Replacements in a nanobody designed against a nucleoside-diphosphate kinase

The target is the nucleoside-diphosphate kinase of a Lentimicrobiaceae bacterium.

Target sequence: MRSTSDIQEDGFGYNSTMLADYDSFIIIKPKFLRYTDEIIKDLHRHDFIIIEAEEKTLTREEAETIYSCHKGKPFFDELVEYMTSGPCIGMILLSPFSDKYHATEVLLQIKSKYRKRYSIDKTRNVMHCSDSYQSALHEAETFFNQH

Starting nanobody, numbered sequentially rather than by an antibody scheme: QVQLQESGGGLVQAGGSLTLSCAVSGLTSSRVVTGWFRQAPGKEREFVAAILNSNGRTYYTDSVKGRFTISRDNAKNTVFLQMNSLKPEDTAVYYCAALDLDKTTYSSVGTYFNYWGQGTQVTVSS

Predicted starting complex, target first:
Amino acid sequence: MRSTSDIQEDGFGYNSTMLADYDSFIIIKPKFLRYTDEIIKDLHRHDFIIIEAEEKTLTREEAETIYSCHKGKPFFDELVEYMTSGPCIGMILLSPFSDKYHATEVLLQIKSKYRKRYSIDKTRNVMHCSDSYQSALHEAETFFNQH
Amino acid sequence: QVQLQESGGGLVQAGGSLTLSCAVSGLTSSRVVTGWFRQAPGKEREFVAAILNSNGRTYYTDSVKGRFTISRDNAKNTVFLQMNSLKPEDTAVYYCAALDLDKTTYSSVGTYFNYWGQGTQVTVSS
Repeated sequence: MRSTSDIQEDGFGYNSTMLADYDSFIIIKPKFLRYTDEIIKDLHRHDFIIIEAEEKTLTREEAETIYSCHKGKPFFDELVEYMTSGPCIGMILLSPFSDKYHATEVLLQIKSKYRKRYSIDKTRNVMHCSDSYQSALHEAETFFNQH
Repeated sequence: QVQLQESGGGLVQAGGSLTLSCAVSGLTSSRVVTGWFRQAPGKEREFVAAILNSNGRTYYTDSVKGRFTISRDNAKNTVFLQMNSLKPEDTAVYYCAALDLDKTTYSSVGTYFNYWGQGTQVTVSS
């Protein structure tokens, strides 16, 4: 179930008790790491901040978990093989927006921009963005793997 | 040269309060996020709270919301973390950190913030 919280801003600044700061999660896919600084610049222009980042090669288990919503689709095995083929960069983002749906919309616009510019095909398409707050939490936990 | 100096750490009983301070010098950018990370023994560093100087927007991790408040004194370039209702789980070394949003630097070591203090110990006894 989606957690919803109100963030109050008074006329002099932001409410210091922000009960619904949302985390967002993105992956810069293998072979696209050279675009990382460009993407970070755009994130900063929208006041996102990056609080955690890691460069790693996903295990098959990690990739299957992150992309589990695509299980059973004909492209799933190719996607998992690609996502495990080399290093990627995962990032936990703090959103500047009180509404998580708006934060996701902005990230999808950024994703669309880079996919239009640099995608090779439907799989090798620059970056992954979590499609909900709940997905972001689950995907980030898998990526950053607490042992 | 940019310097971040923490102060205000110490030992406090559960339920108590502490105020951490971070004095920032040498950082003149117009868009700076200043905040706090913490690291407990044997655990990964985690984000706690931050404030953006240009518009006062604050950011908090879920576990501290409603208990911790971040604020900034622009005249002195000092950021404060008011920690109330402290729990033993809040025991950690607290690091001040700053991020210049106009820079596009990435680090592969698991942290993105450009500048770091040396840390101050907070210990919450049960």

Nothing here was measured, and all structures and outcomes are a model's predictions.

The first step makes the replacement L101R in the nanobody's CDR3, and the result is a large predicted loss. In the starting design, Leu101 rests against target His44 and also hydrogen bonds to it through the backbone. With arginine there, the model cannot place the nanobody with confidence, so there are no new contacts to compare. A long, charged side chain probably fits badly where a compact hydrophobic one lay against the histidine ring. The starting design remains the running best.

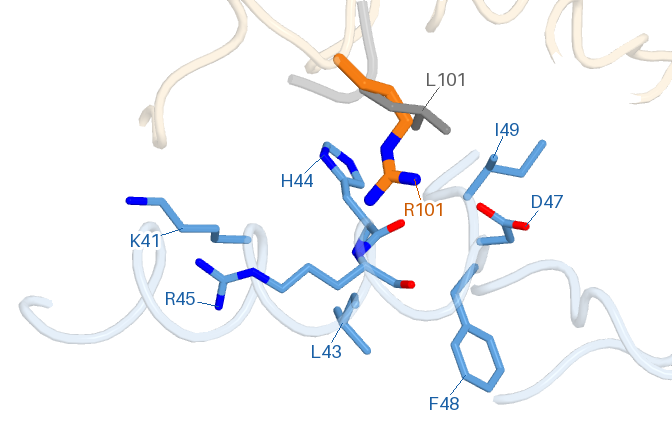
L101R is laid onto the earlier pose, with the old side chain in gray, the new one in orange, and target residues including His44, Arg45 and Asp47 in blue. These views use one predicted model apiece and draw its polar contacts as dashes; a bond that most other predictions lack is treated as absent in the text.

Step 2 tries R57M in CDR2, and predicted binding is essentially unchanged. The nanobody's Arg57 lies against target Pro96 and donates a hydrogen bond to its backbone. Methionine keeps the nonpolar contact but cannot make that bond, which suggests that the bond contributes little. The replacement is not kept.

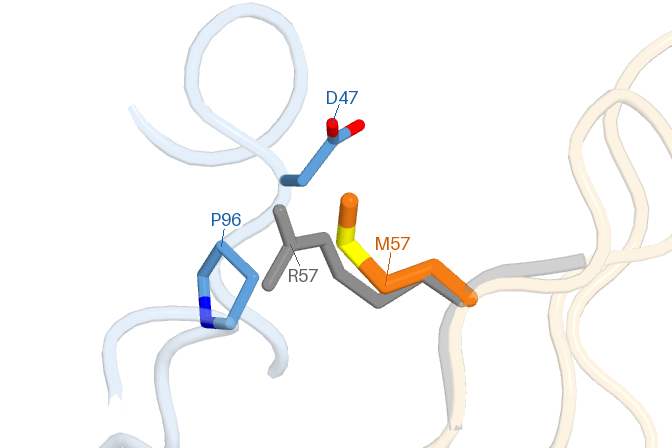
R57M is shown near target Asp47 and Pro96, with the old binder laid onto the new pose.

In step 3, K103E in CDR3 brings neither a predicted gain nor a loss. Lys103 hydrogen bonds to target His44 through its backbone, and glutamate does the same. A main-chain contact can survive a very different side chain, which is probably why even a charge reversal is tolerated. The running best keeps its lysine.

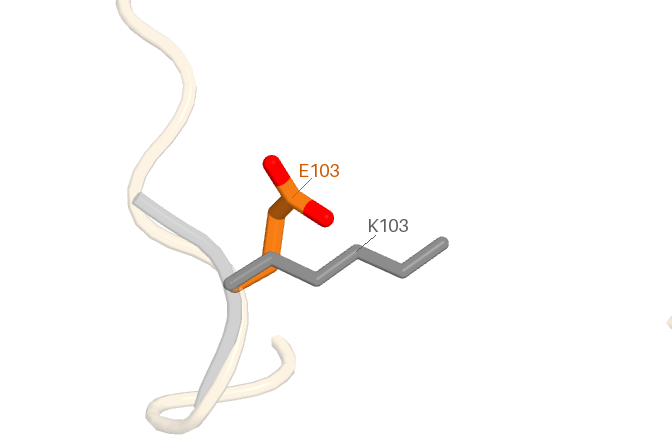
K103E is shown with no target residue close enough to be drawn.

Step 4 introduces T105R, also in CDR3, and leaves predicted binding about where it was. Threonine only grazes target Asp37, and arginine does no more, despite a charge that could pair with it. The nanobody shifts, bringing its framework Phe47 onto target Ile49 but also putting its Lys65 near the similarly charged target Lys100. These effects may offset each other, and the running best does not change.

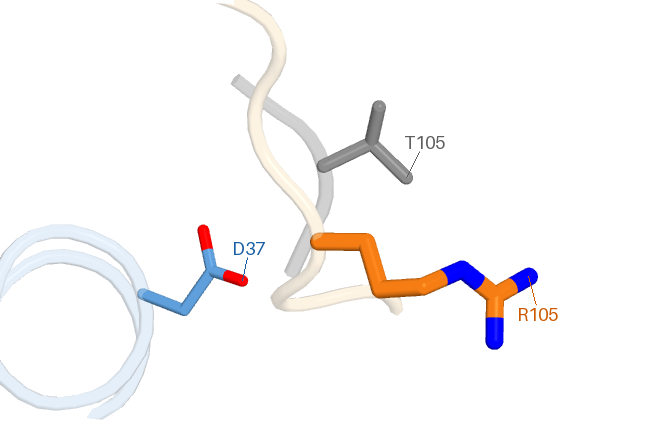
T105R is shown beside target Asp37.

Step 5 makes the neighboring replacement T104D. By the model, this nanobody is about as likely to bind as the running best. Its Thr104 sits against target Lys41, and aspartate keeps that contact without forming a salt bridge. Opposite charges in proximity do not guarantee a gain, since water competes well for both. Threonine stays.

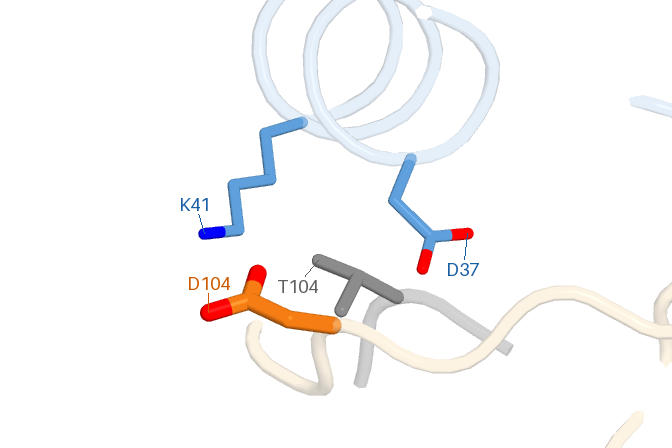
T104D is shown with target Asp37 and Lys41.

The CDR3 replacement F113L, in step 6, is predicted to diminish binding. Phe113 has only a glancing contact with target Ile50, and leucine makes no consistent contact at all. The pose shifts, and the adjacent nanobody residue Tyr112 comes away from target Ile40. With so little direct contact to lose, the phenylalanine may matter mainly as a support for the loop. It is retained.

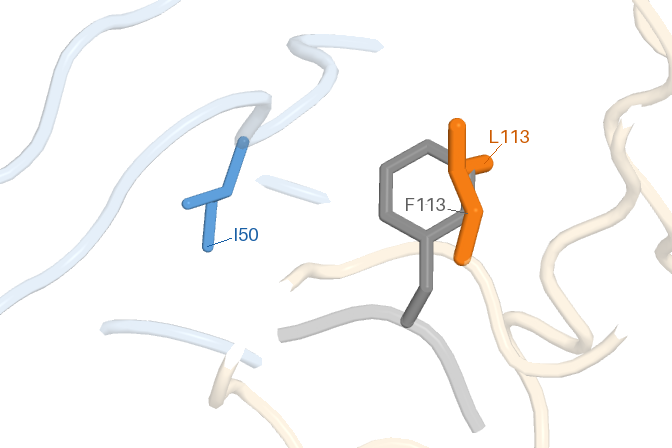
F113L is shown next to target Ile50.

Step 7 tries L101I, and predicted binding is reduced. Isoleucine still leans on target His44, but the backbone hydrogen bond that leucine made to it disappears. The nanobody moves, so that its Tyr112 leaves target Ile40, while its Thr61 gains a hydrogen bond to target Asp21 and its Glu46 comes unfavorably close to that same acidic residue. Isoleucine branches right next to the backbone and may strain the local conformation. Together with step 1, this suggests that the position needs leucine's shape as well as its hydrophobicity, and Leu101 stays.

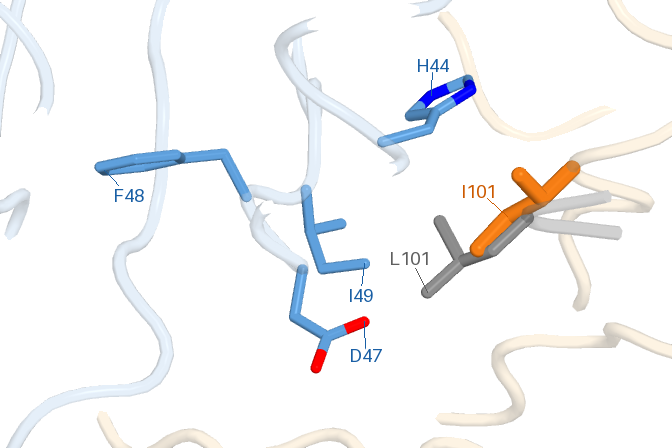
L101I is shown among target His44, Asp47, Phe48 and Ile49.

In step 8, T104H is predicted to destabilize the complex. The contact between Thr104 and target Lys41 is lost, and histidine merely brushes target His44. Again the pose shifts and the nanobody's Tyr112 parts from target Ile40. Since the small aspartate is tolerated here, the bulk of the ring is a plausible cause. The replacement is discarded.

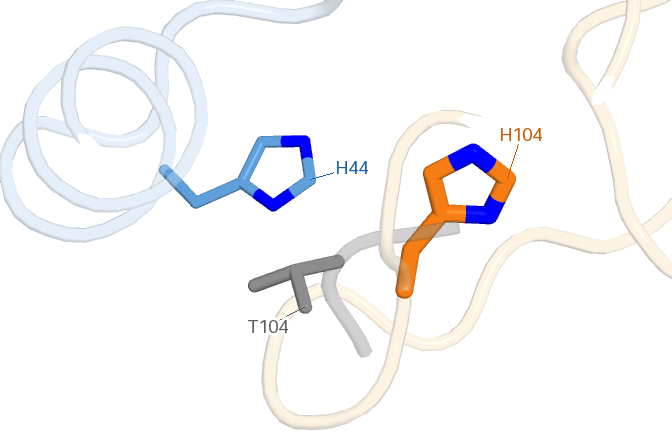
T104H is shown near target His44, with the old binder laid onto the new pose.

Step 9 makes Y59R in CDR2, and predicted binding is sharply reduced. Tyr59 lies against the hydrophobic target residues Ile49 and Leu94 while hydrogen bonding to the backbone of target Asp47. The arginine variant yields no reliable placement on the target. A charged group is presumably a poor substitute for an aromatic ring covering a nonpolar patch, and the starting design is still the running best.

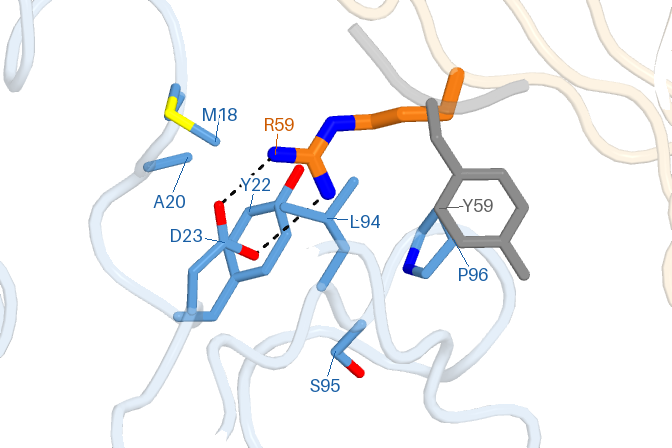
Y59R is shown with target residues including Asp23, Leu94, Ser95 and Pro96.

With L52H, the CDR2 replacement of step 10, predicted binding holds steady. Leu52 sits against target Asp47, whereas histidine hardly reaches it. As the pose adjusts, the nanobody's Arg57 trades its hydrogen bond to the backbone of target Pro96 for a salt bridge with Asp47. That may make up for the weaker contact at position 52, but the replacement is not carried forward.

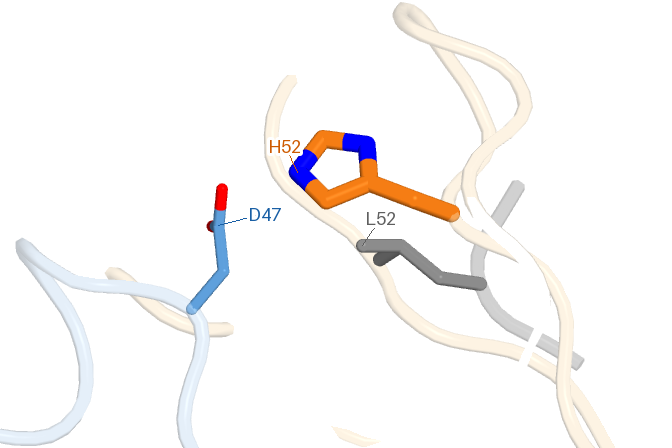
L52H is shown beside target Asp47.

Step 11 tries Y112H in CDR3, with no appreciable change in predicted binding. Tyr112 contacts target Ile40, His44 and Ile50, and hydrogen bonds to His44. Histidine keeps the isoleucine contacts but loses those with His44. In the shifted pose, the nanobody's Arg57 and Tyr59 move their hydrogen bonds to the backbone of target Ser95, its Leu101 reaches target Asp47, and its Tyr106 leaves target Ile89. The tyrosine's bond to His44 thus looks dispensable, though the rearrangement may conceal a cost. The running best is unchanged.

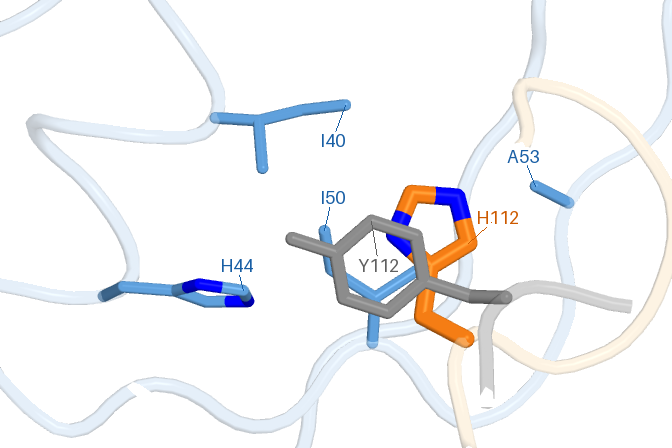
Y112H is shown with target Ile40, His44, Ile50 and Ala53.

Step 12 tries Y112L at the same position, and this is predicted to boost binding. Of the tyrosine's contacts, leucine retains only the one with target Ile50. Elsewhere, the nanobody's Phe47 settles against target Ile49, and its Arg57 loses the hydrogen bond to target Pro96. The contacts alone do not explain the gain. One reading is that a purely nonpolar side chain suits this isoleucine-lined surface better than tyrosine or histidine, both of which carry polar groups. Leucine also gives up target Ile40, so losing that contact is unlikely to be the whole explanation for steps 6 to 8. The Y112L design becomes the running best.

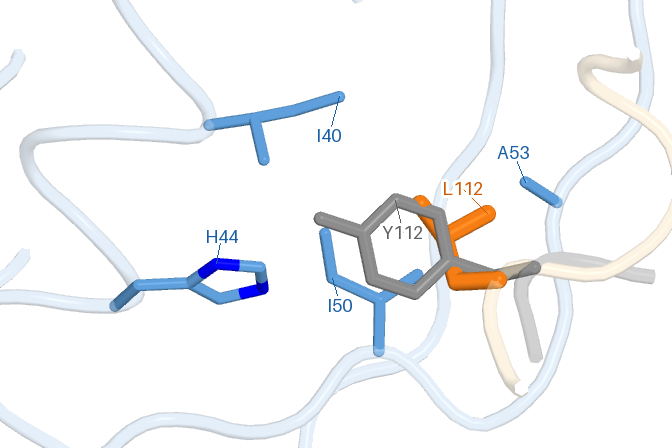
Y112L is shown with target Ile40, His44, Ile50 and Ala53.

Step 13 repeats T105R, now alongside Leu112, and predicted binding is improved. Arginine, like threonine, still only skims target Asp37, and the hydrogen bond between nanobody Asp62 and target Tyr133 is lost, so the contacts offer no clear reason. Longer-range attraction to Asp37 is possible, but the same replacement made no difference in step 4, so any benefit seems to depend on the Leu112 background. The running best now carries Y112L and T105R.

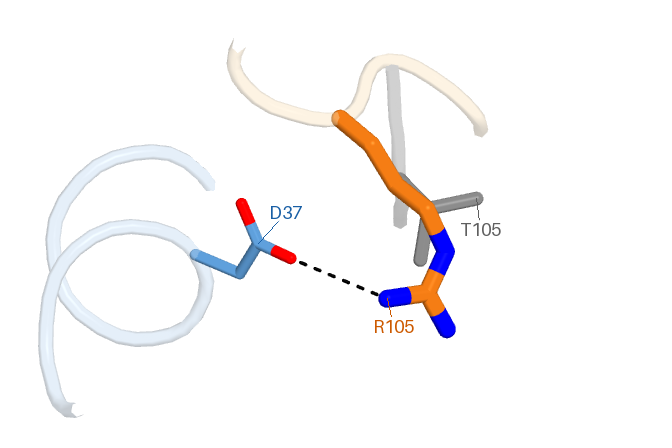
T105R is shown next to target Asp37.

In step 14, Y59K makes the nanobody much less likely to bind, by the model. In the running best, Tyr59 lies across target Ile49, Leu94, Ser95 and Pro96 and hydrogen bonds to the backbone of Asp47. Lysine stays against Leu94 and Ser95, bonds to the Ser95 backbone and forms a salt bridge with target Asp23, but abandons the rest. As the pose shifts, nanobody Phe47 comes off target Ile49, and target Asp47 loses both a hydrogen bond from nanobody Asn55 and a salt bridge from Arg57. The new charge pair apparently cannot repay the disruption. As in step 9, a flexible cation seems unable to do the ring's job, and tyrosine stays.

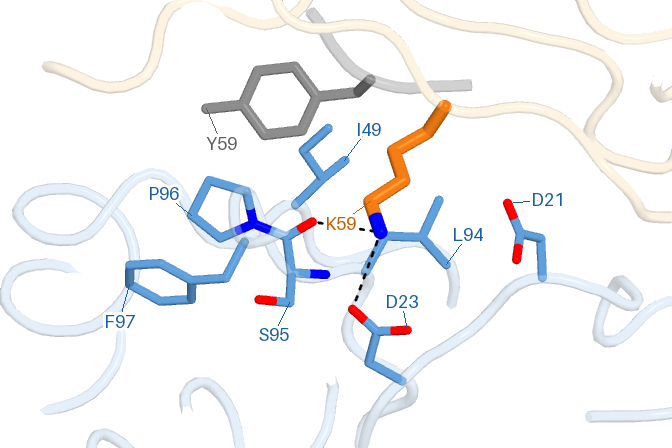
Y59K is shown with target residues including Asp23, Ile49, Leu94, Ser95 and Pro96.

Step 15 introduces T111P in CDR3 and gives a large predicted loss. Thr111 is only lightly in touch with target Ile50 and Ile51, and proline holds no lasting contact, yet the nanobody adopts a different pose. Proline restricts the backbone and removes an amide hydrogen, so it probably reshapes the loop just before Leu112. The replacement is rejected.

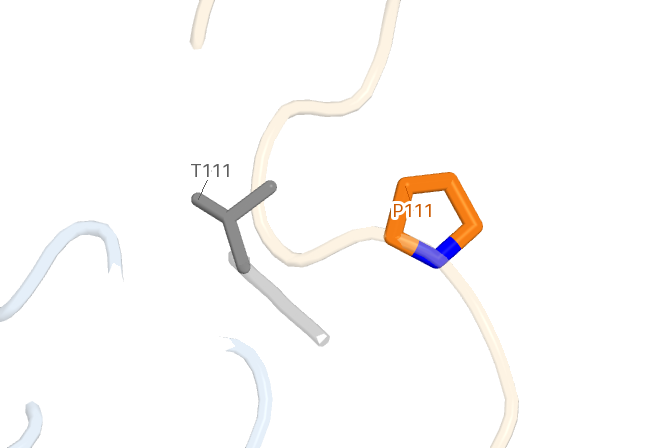
T111P is shown with the old binder laid onto the new pose and no target residue near enough to be drawn.

The best design overall is the starting nanobody with T105R and Y112L. Its predicted binding is improved over the start, and the model is moderately confident in its interface.

Final sequence: QVQLQESGGGLVQAGGSLTLSCAVSGLTSSRVVTGWFRQAPGKEREFVAAILNSNGRTYYTDSVKGRFTISRDNAKNTVFLQMNSLKPEDTAVYYCAALDLDKTRYSSVGTLFNYWGQGTQVTVSS

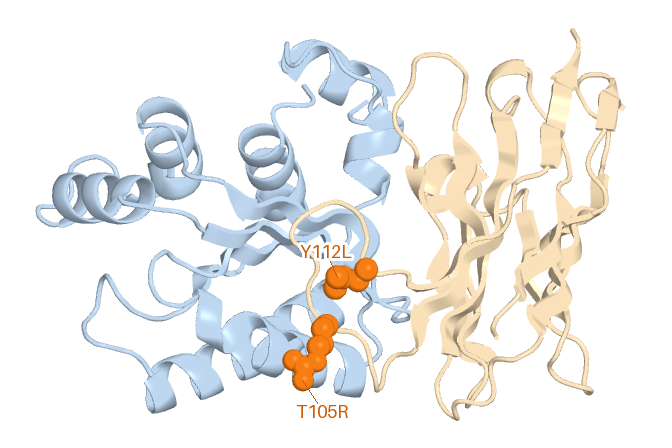
The whole final complex is shown with the target in pale blue, the nanobody in pale orange, and the T105R and Y112L side chains as orange spheres.

Against this target, the predictions favor nonpolar cover for the strand residues Ile49, Ile50, Ile51 and Leu94, with polar contacts at nearby His44 and Asp47. In the final design, nanobody Val33, Phe47, Tyr59, Leu99 and Phe113 gather around target Ile49, while nanobody Arg31, Asn55 and Arg57 supply charged or hydrogen-bonding partners for target Asp47. The nanobody's Tyr106 lies on the target helix at Thr36 and Ile40, and its Gly110 pairs backbone to backbone with target Ala53. Many of these positions were never varied, so their roles rest on the modelled structure alone.

Among the nanobody positions tested, the predictions most clearly favor tyrosine at 59, for its ring and its hydrogen bond, and leucine at 101, against target His44. They prefer an aliphatic leucine at 112, phenylalanine at 113, a small side chain at 104 and, once Leu112 is present, arginine at 105. Positions 52, 57 and 103 tolerate the replacements tried in the starting design. The predictions disfavor a positive charge at 59 or 101, branching next to the backbone at 101, a bulky ring at 104 and proline at 111, where the loop's shape appears to matter even though the side chain scarcely meets the target.